User: The target is the anti-sigma F factor antagonist from Bacillota.

Target sequence: MWLEKKGEALIVRLEGELDHHYASKIKDGIDGAIMVGDVRKIIFDFSRVVFMDSSGIGTIIGRYKLMQAVGGSVCAFGMSKRLNKIIAMSGILKIITIYKTEQEATGGCG

Starting nanobody, numbered sequentially: QVQLVESGGGLVQAEGSLRLSCLVSGDIPFDGIIGWYRQAPGKQREFVARITSSGRTDYADSVRGRFTISKDNSKKTLYLQMGSLQPEDTAVYYCRLLYDGDYWGQGTQVTVSS

This is the structural model for those sequences.
Amino acid sequence: MWLEKKGEALIVRLEGELDHHYASKIKDGIDGAIMVGDVRKIIFDFSRVVFMDSSGIGTIIGRYKLMQAVGGSVCAFGMSKRLNKIIAMSGILKIITIYKTEQEATGGCG
Amino acid sequence: QVQLVESGGGLVQAEGSLRLSCLVSGDIPFDGIIGWYRQAPGKQREFVARITSSGRTDYADSVRGRFTISKDNSKKTLYLQMGSLQPEDTAVYYCRLLYDGDYWGQGTQVTVSS
Repeated sequence: MWLEKKGEALIVRLEGELDHHYASKIKDGIDGAIMVGDVRKIIFDFSRVVFMDSSGIGTIIGRYKLMQAVGGSVCAFGMSKRLNKIIAMSGILKIITIYKTEQEATGGCG
Repeated sequence: QVQLVESGGGLVQAEGSLRLSCLVSGDIPFDGIIGWYRQAPGKQREFVARITSSGRTDYADSVRGRFTISKDNSKKTLYLQMGSLQPEDTAVYYCRLLYDGDYWGQGTQVTVSS
């Protein structure tokens, strides 16, 4: 996992399988960045993600709720066909937009 | 359904100490950012201290080194240990939870006499 701040956007670059352990690290990293300040947008990079379980899904939804509470926004980009099925069944598409590219996400998020 | 109840406020002499508690009740995980804010008479409500679910802390400059925030996840209770209290710390202290909403307690009065 990499965190990259571009202005008020926090790009969360993910890879592999978002299990309970990885979900914990994602939550800690994001919450730490929000505490430092200036985070208005969270943009998840799913381009190297191959799977997520209920812990991974719950962390995405939980960070959306947290950003909503502070008036910010959450988006994502780079979804594979396999991940698309998981995300569609999770209800994540009802709350965040998933773009094809990072450029589209940075331009459209928010 | 989610309620935050502060306690531990009162009157204390300058340089004294107090420990505030905030009990979080309801069917909600202790999974967000929880903290303390205060409002002195005639002033806007201001940030005091906050702690994440993983235990990262942040403090306002005016209280750094004098106040310590902590929590007990099993009791769903947030604490603020206030040391070296000064009259300018006099305020109503509020507990705030940010998770799936923005929740506030009703506050507890802290009065520091000179």

Advisor: All structures and effects on binding here come from calculation rather than experiment.

User: The first trial is R50I/L98N. The binder's Arg50, in CDR2, rests on target Met35 and hydrogen-bonds to its backbone, while Leu98, in CDR3, grazes target Leu66, Ala69 and Val70. What happens?

Advisor: Computed binding goes down sharply, and the variant has no reliable pose. Losing the hydrogen bond or putting a polar residue beside nonpolar ones could each hurt, but their effects can't be separated.

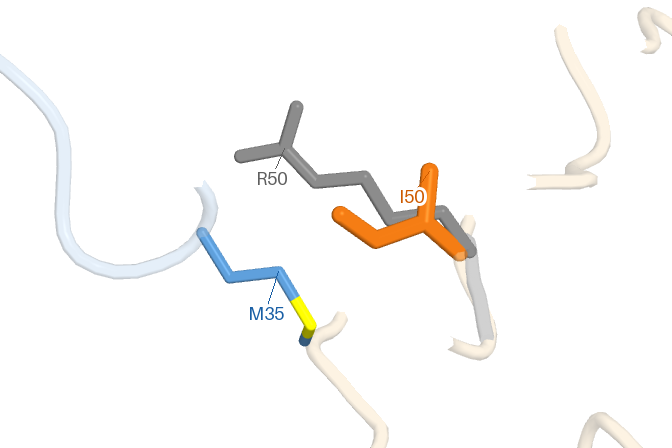
R50I near target Met35, overlaid on the earlier pose, with the old side chain gray, the new one orange and target residues blue. Only one of the repeated predictions is pictured each time, with dashes for its possible hydrogen bonds; a bond that most other predictions lack is treated as absent in the text.

User: What about L98P alone, beside the same three target residues?

Advisor: The calculation strongly disfavors it, again leaving the pose uncertain. Proline may distort CDR3 as well as removing leucine's reach toward that patch.

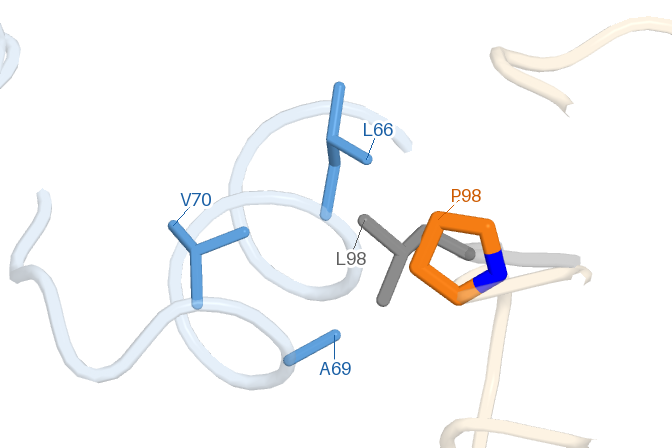
L98P overlaid on the earlier pose, near target Leu66, Ala69 and Val70.

User: Next is D31Y. The binder's Asp31, in CDR1, forms salt bridges with target Lys27 and Arg63.

Advisor: It is expected to reduce affinity. No dependable pose emerges, but neutral tyrosine cannot form salt bridges, which may explain the loss. The starting design remains the reference.

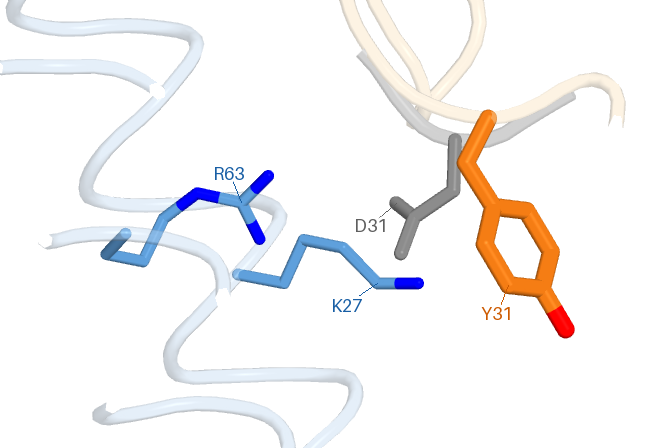
D31Y overlaid on the earlier pose, near target Lys27 and Arg63.

User: And I33L/R50S? The binder's Ile33, in CDR1, only brushes target Ile34, and Arg50 holds target Met35.

Advisor: Computed binding goes up greatly, making this the reference. The pose shifts: Leu33 lies against target Asp31 and Met35, and Ser50 touches Met35 without the hydrogen bond. Framework Phe47 gains target Met35 and Val36, and binder Ser53 hydrogen-bonds to target Lys27, which loses its salt bridge to binder Asp31. Removing the long arginine may let Met35 settle among nonpolar side chains, though neither mutation can be credited alone.

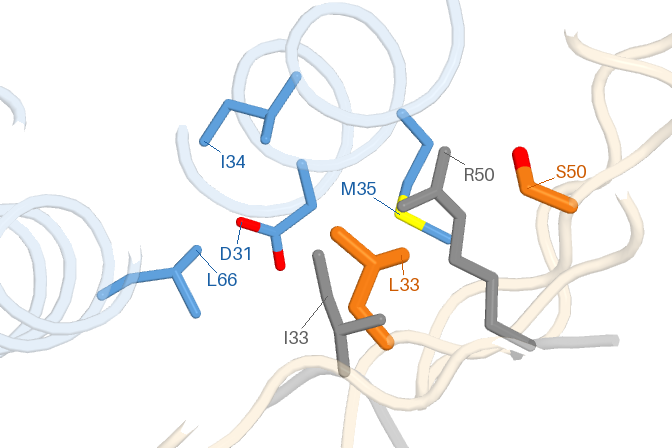
I33L/R50S with target Asp31, Ile34, Met35 and Leu66.

User: What does I34F do? The binder's Ile34, in CDR1, has only slight contact with target Met35.

Advisor: The calculation favors it, so it joins the reference. Phe34 hardly touches Met35 either, but binder Leu98 now presses against that methionine. The benefit is probably indirect, perhaps through the seating of nearby loops.

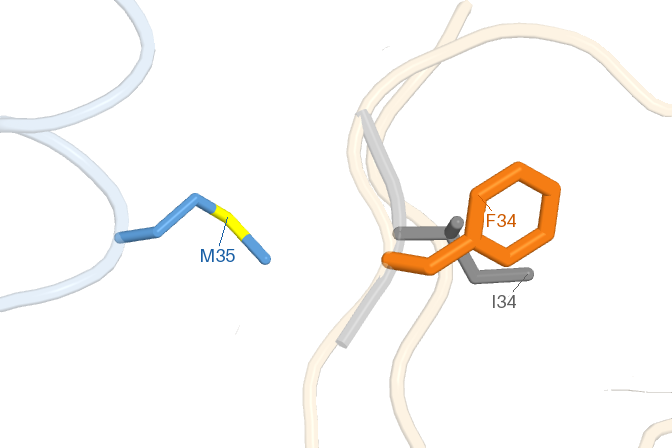
I34F near target Met35.

User: Now D58Y. The binder's Asp58, in CDR2, sits against target Val36.

Advisor: Computed binding goes down. Tyr58 trades Val36 for contact with target Gly32 and a hydrogen bond to the backbone of target Asp28. The ring may fit poorly along this helix, though the contacts alone don't explain the drop.

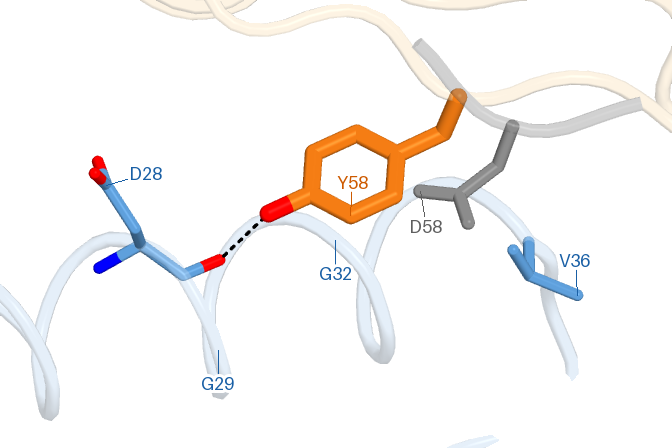
D58Y with target Asp28, Gly29, Gly32 and Val36.

User: How does L33K fare, given that binder Leu33 touches target Asp31 and Met35?

Advisor: A large reduction in affinity is expected. Lys33 keeps both contacts and adds target Leu66, but brings its positive charge close to target Arg63. Repulsion with no compensating salt bridge is a plausible cause.

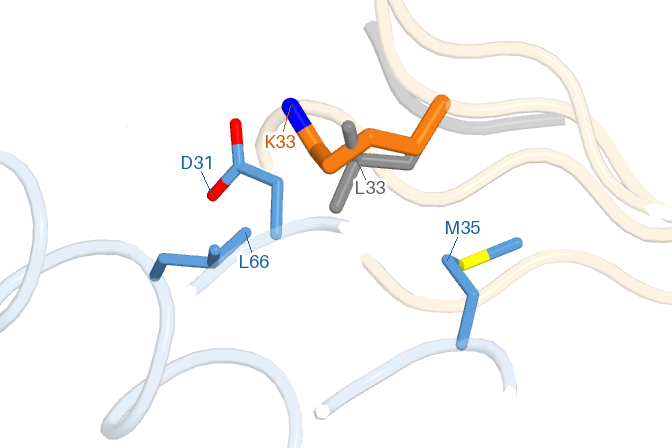
L33K with target Asp31, Met35 and Leu66.

User: Consider G35I/D102E. The binder's Gly35, in CDR1, is at the edge of contact with target Met35, and Asp102, in CDR3, leans on target Val70.

Advisor: The pair is heavily disfavored by the calculation, and no trustworthy pose results. Isoleucine might crowd the space around Met35, but the longer glutamate could also be responsible.

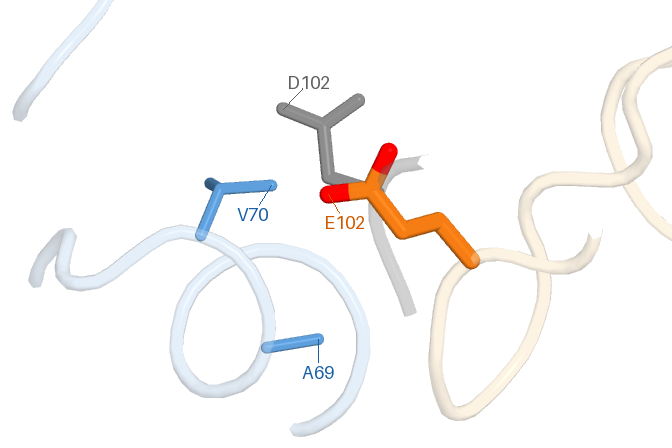
D102E near target Ala69 and Val70.

User: What about S50F? Binder Ser50 touches target Met35.

Advisor: Computed binding hardly moves, so serine stays. Phe50 covers target Gly32, Met35 and Val36, while binder Asp58 loses Val36. There seems to be room for a ring, but the wider contact brings no net gain.

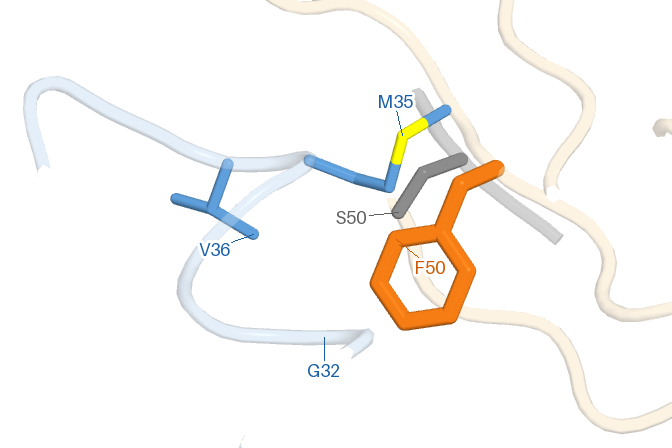
S50F with target Gly32, Met35 and Val36.

User: Next comes F34L/R56Y. Binder Phe34 skims target Met35, and Arg56, in CDR2, lies against target Asp28.

Advisor: Together they are expected to reduce affinity. Leu34 and Tyr56 make much the same contacts as their predecessors, and binder Asp58 leaves target Val36. Removing a positive charge beside Asp28 might matter, but this trial isolates neither mutation.

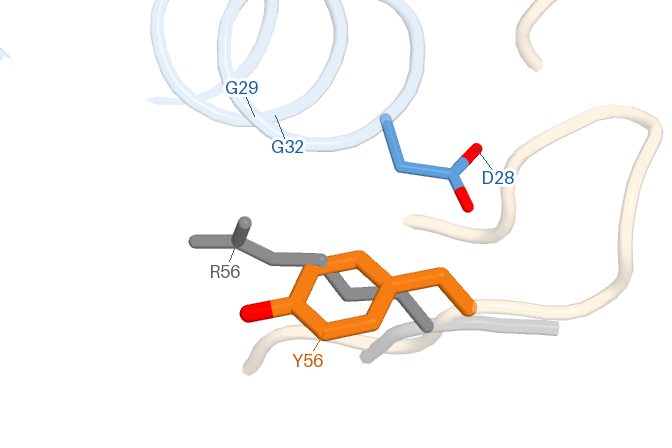
R56Y with target Asp28, Gly29 and Gly32.

User: And L33R, replacing the leucine that meets target Asp31 and Met35?

Advisor: The calculation has no real preference, and Leu33 is kept. Arg33 touches target Asp31, Met35 and Leu66 and approaches the like charges of target Lys27 and Arg63. Unlike lysine, it forms a salt bridge with target Asp31, which may offset the repulsion.

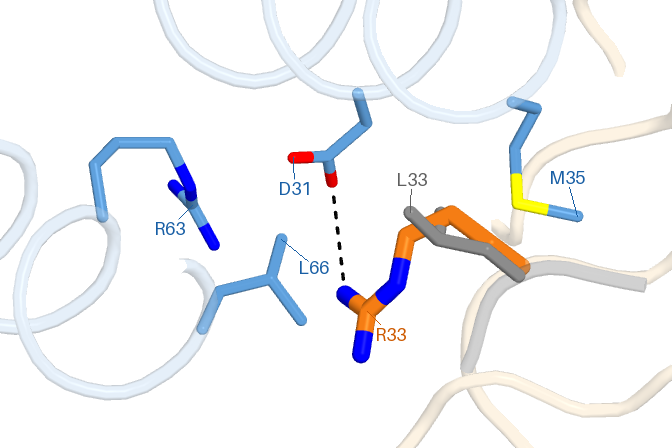
L33R with target Asp31, Met35, Arg63 and Leu66.

User: What does L33V do against the same two target residues?

Advisor: Computed binding goes down. Val33 still touches target Asp31 and Met35, while binder Tyr37 gains Met35 and binder Thr52 gains contact with target Asp28. The contacts don't account for the loss; valine's branching next to the backbone may suit the site less well.

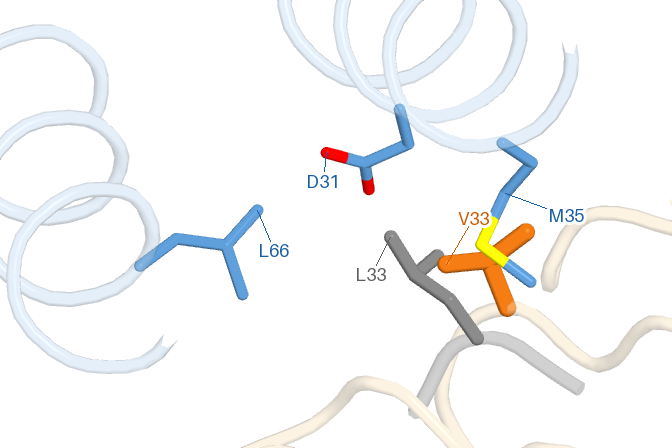
L33V with target Asp31, Met35 and Leu66.

User: And L33P, at that same spot?

Advisor: Affinity is expected to stay about the same, so the reference stands. Pro33 retains target Asp31 and Met35. The loop apparently accepts its rigid ring, which suggests that short length alone doesn't explain valine's result.

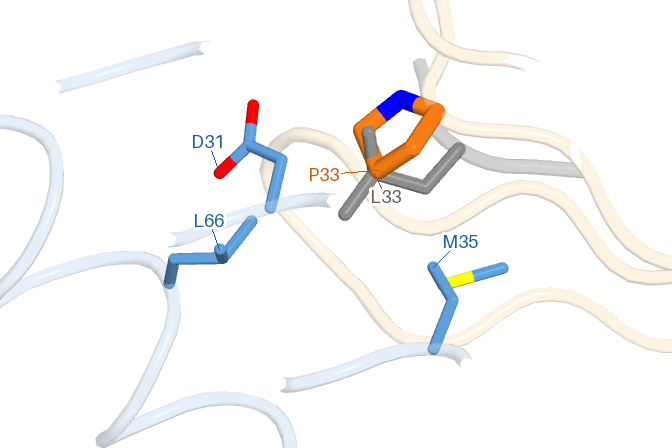
L33P with target Asp31, Met35 and Leu66.

User: Now F34A/S50L. Binder Phe34 lightly touches target Met35, and Ser50 rests on it.

Advisor: Computed binding goes down steeply. Both new residues keep those contacts, and binder Arg56 gains a salt bridge with target Asp28. However, the binder's Phe47 loses Met35, Asp58 loses Val36, and Ser54 loses its hydrogen bond to Asp28. Since position 50 tolerates phenylalanine, bulk there is an unlikely sole cause. Alanine may leave CDR1 poorly supported, though neither mutation is isolated.

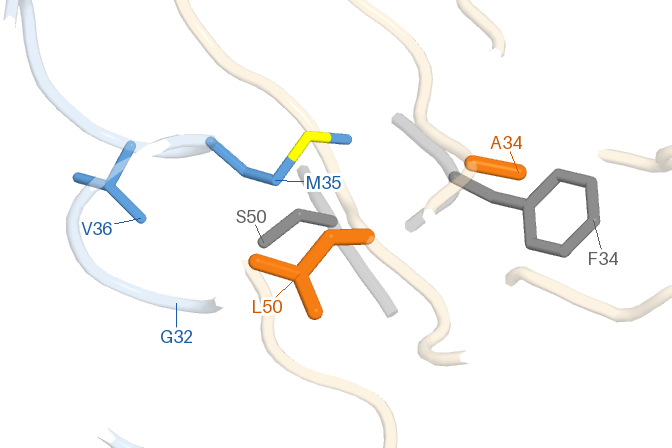
F34A/S50L with target Gly32, Met35 and Val36.

User: What about T52I? The binder's Thr52, in CDR2, hydrogen-bonds to target Asp28.

Advisor: It is expected to enhance affinity and is carried into the reference. Ile52 lies against target Asp28 and Asp31. Its own hydrogen bond is gone, as are binder Ser53's bond to target Lys27 and binder Arg56's packing against Asp28. Covering the helix surface snugly may be worth more than exposed hydrogen bonds that compete with water.

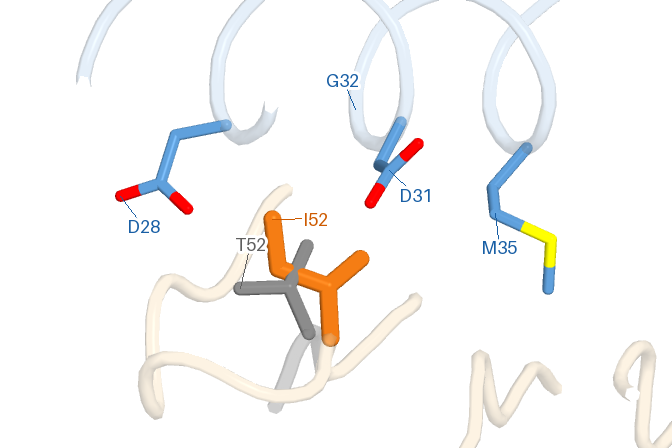
T52I with target Asp28, Asp31, Gly32 and Met35.

User: How does R56Y do alone? In this reference, binder Arg56 hydrogen-bonds to the backbone of target Asp28.

Advisor: Computed binding is essentially unchanged, and arginine stays. Tyr56 rests on Asp28, while binder Asp58 loses target Val36. Ring contact may stand in for the hydrogen bond, so a positive charge appears dispensable here.

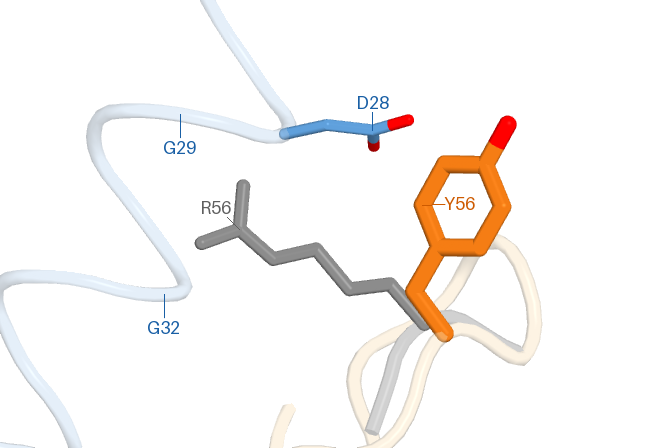
R56Y with target Asp28, Gly29 and Gly32.

User: And F34L alone, where binder Phe34 just reaches target Met35?

Advisor: It is neither favored nor disfavored by the calculation, so Phe34 remains. Leu34 makes the same faint contact, suggesting that an aromatic ring isn't required. F34L and R56Y are each neutral alongside Ile52, so their earlier joint loss may reflect the combination or the Thr52 background.

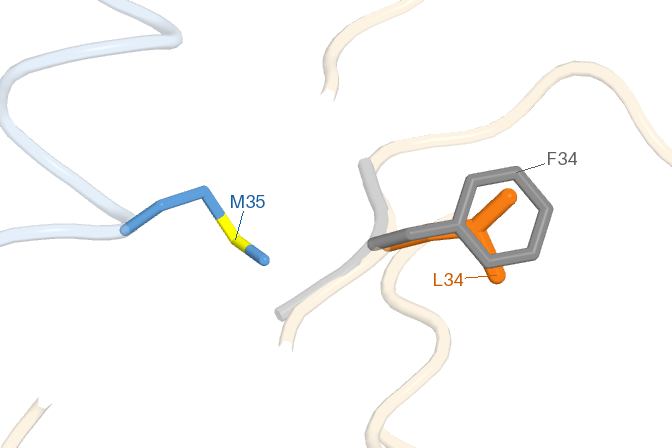
F34L near target Met35.

User: Next is L33W/Y99L. Binder Leu33 now touches target Asp31, Met35 and Leu66, and Tyr99, in CDR3, grazes target Leu66 and Ala69.

Advisor: The pair is expected to reduce affinity greatly. Trp33 keeps all three contacts and adds a hydrogen bond to target Asp31, Leu99 stays peripheral, and binder Asp58 loses target Val36. Tryptophan may be too bulky, or Tyr99 may support its loop; the contacts don't settle it.

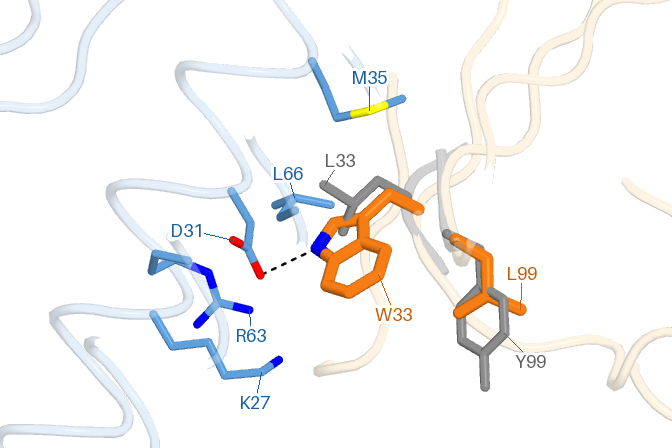
L33W/Y99L with target Lys27, Asp31, Met35, Arg63 and Leu66.

User: Which design comes out best overall?

Advisor: The one carrying I33L/I34F/R50S/T52I. Its computed binding is far above that of the starting design, and its interface is predicted with confidence.

Final sequence: QVQLVESGGGLVQAEGSLRLSCLVSGDIPFDGLFGWYRQAPGKQREFVASIISSGRTDYADSVRGRFTISKDNSKKTLYLQMGSLQPEDTAVYYCRLLYDGDYWGQGTQVTVSS

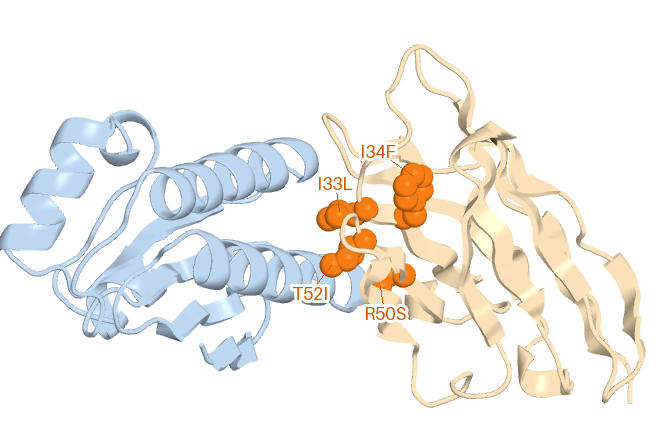
The final complex, with the target pale blue, the binder pale orange and side chains that differ from the start as orange spheres.

User: What does this target want from a binder?

Advisor: The predictions favor enclosing target Met35. The binder's Leu33, Phe47, Ser50, Arg96 and Leu98 surround it, and Tyr37 hydrogen-bonds to its backbone. Binder Leu98 also reaches target Leu66 and Val70, while Phe47 and Asp58 cover target Val36 and Asp102 touches Val70. Along the helix leading to Met35, they favor nonpolar Ile52 against target Asp28 and Asp31, with binder Ser54 and Arg56 hydrogen-bonding to Asp28.

On the binder, position 33 suits leucine, with proline or arginine about equal. Position 34 favors phenylalanine over isoleucine, probably indirectly, and accepts leucine. Position 50 takes serine or phenylalanine, and position 56 arginine or tyrosine.

The predictions argue against lysine or valine at binder position 33, tyrosine at 58 and, in the starting design, proline at 98 or tyrosine at 31. Mutations disfavored only in pairs, including G35I, F34A and L33W, call for caution but remain individually unresolved. Added contacts or hydrogen bonds do not by themselves raise predicted affinity; a close fit around Met35 and its helix appears to matter more.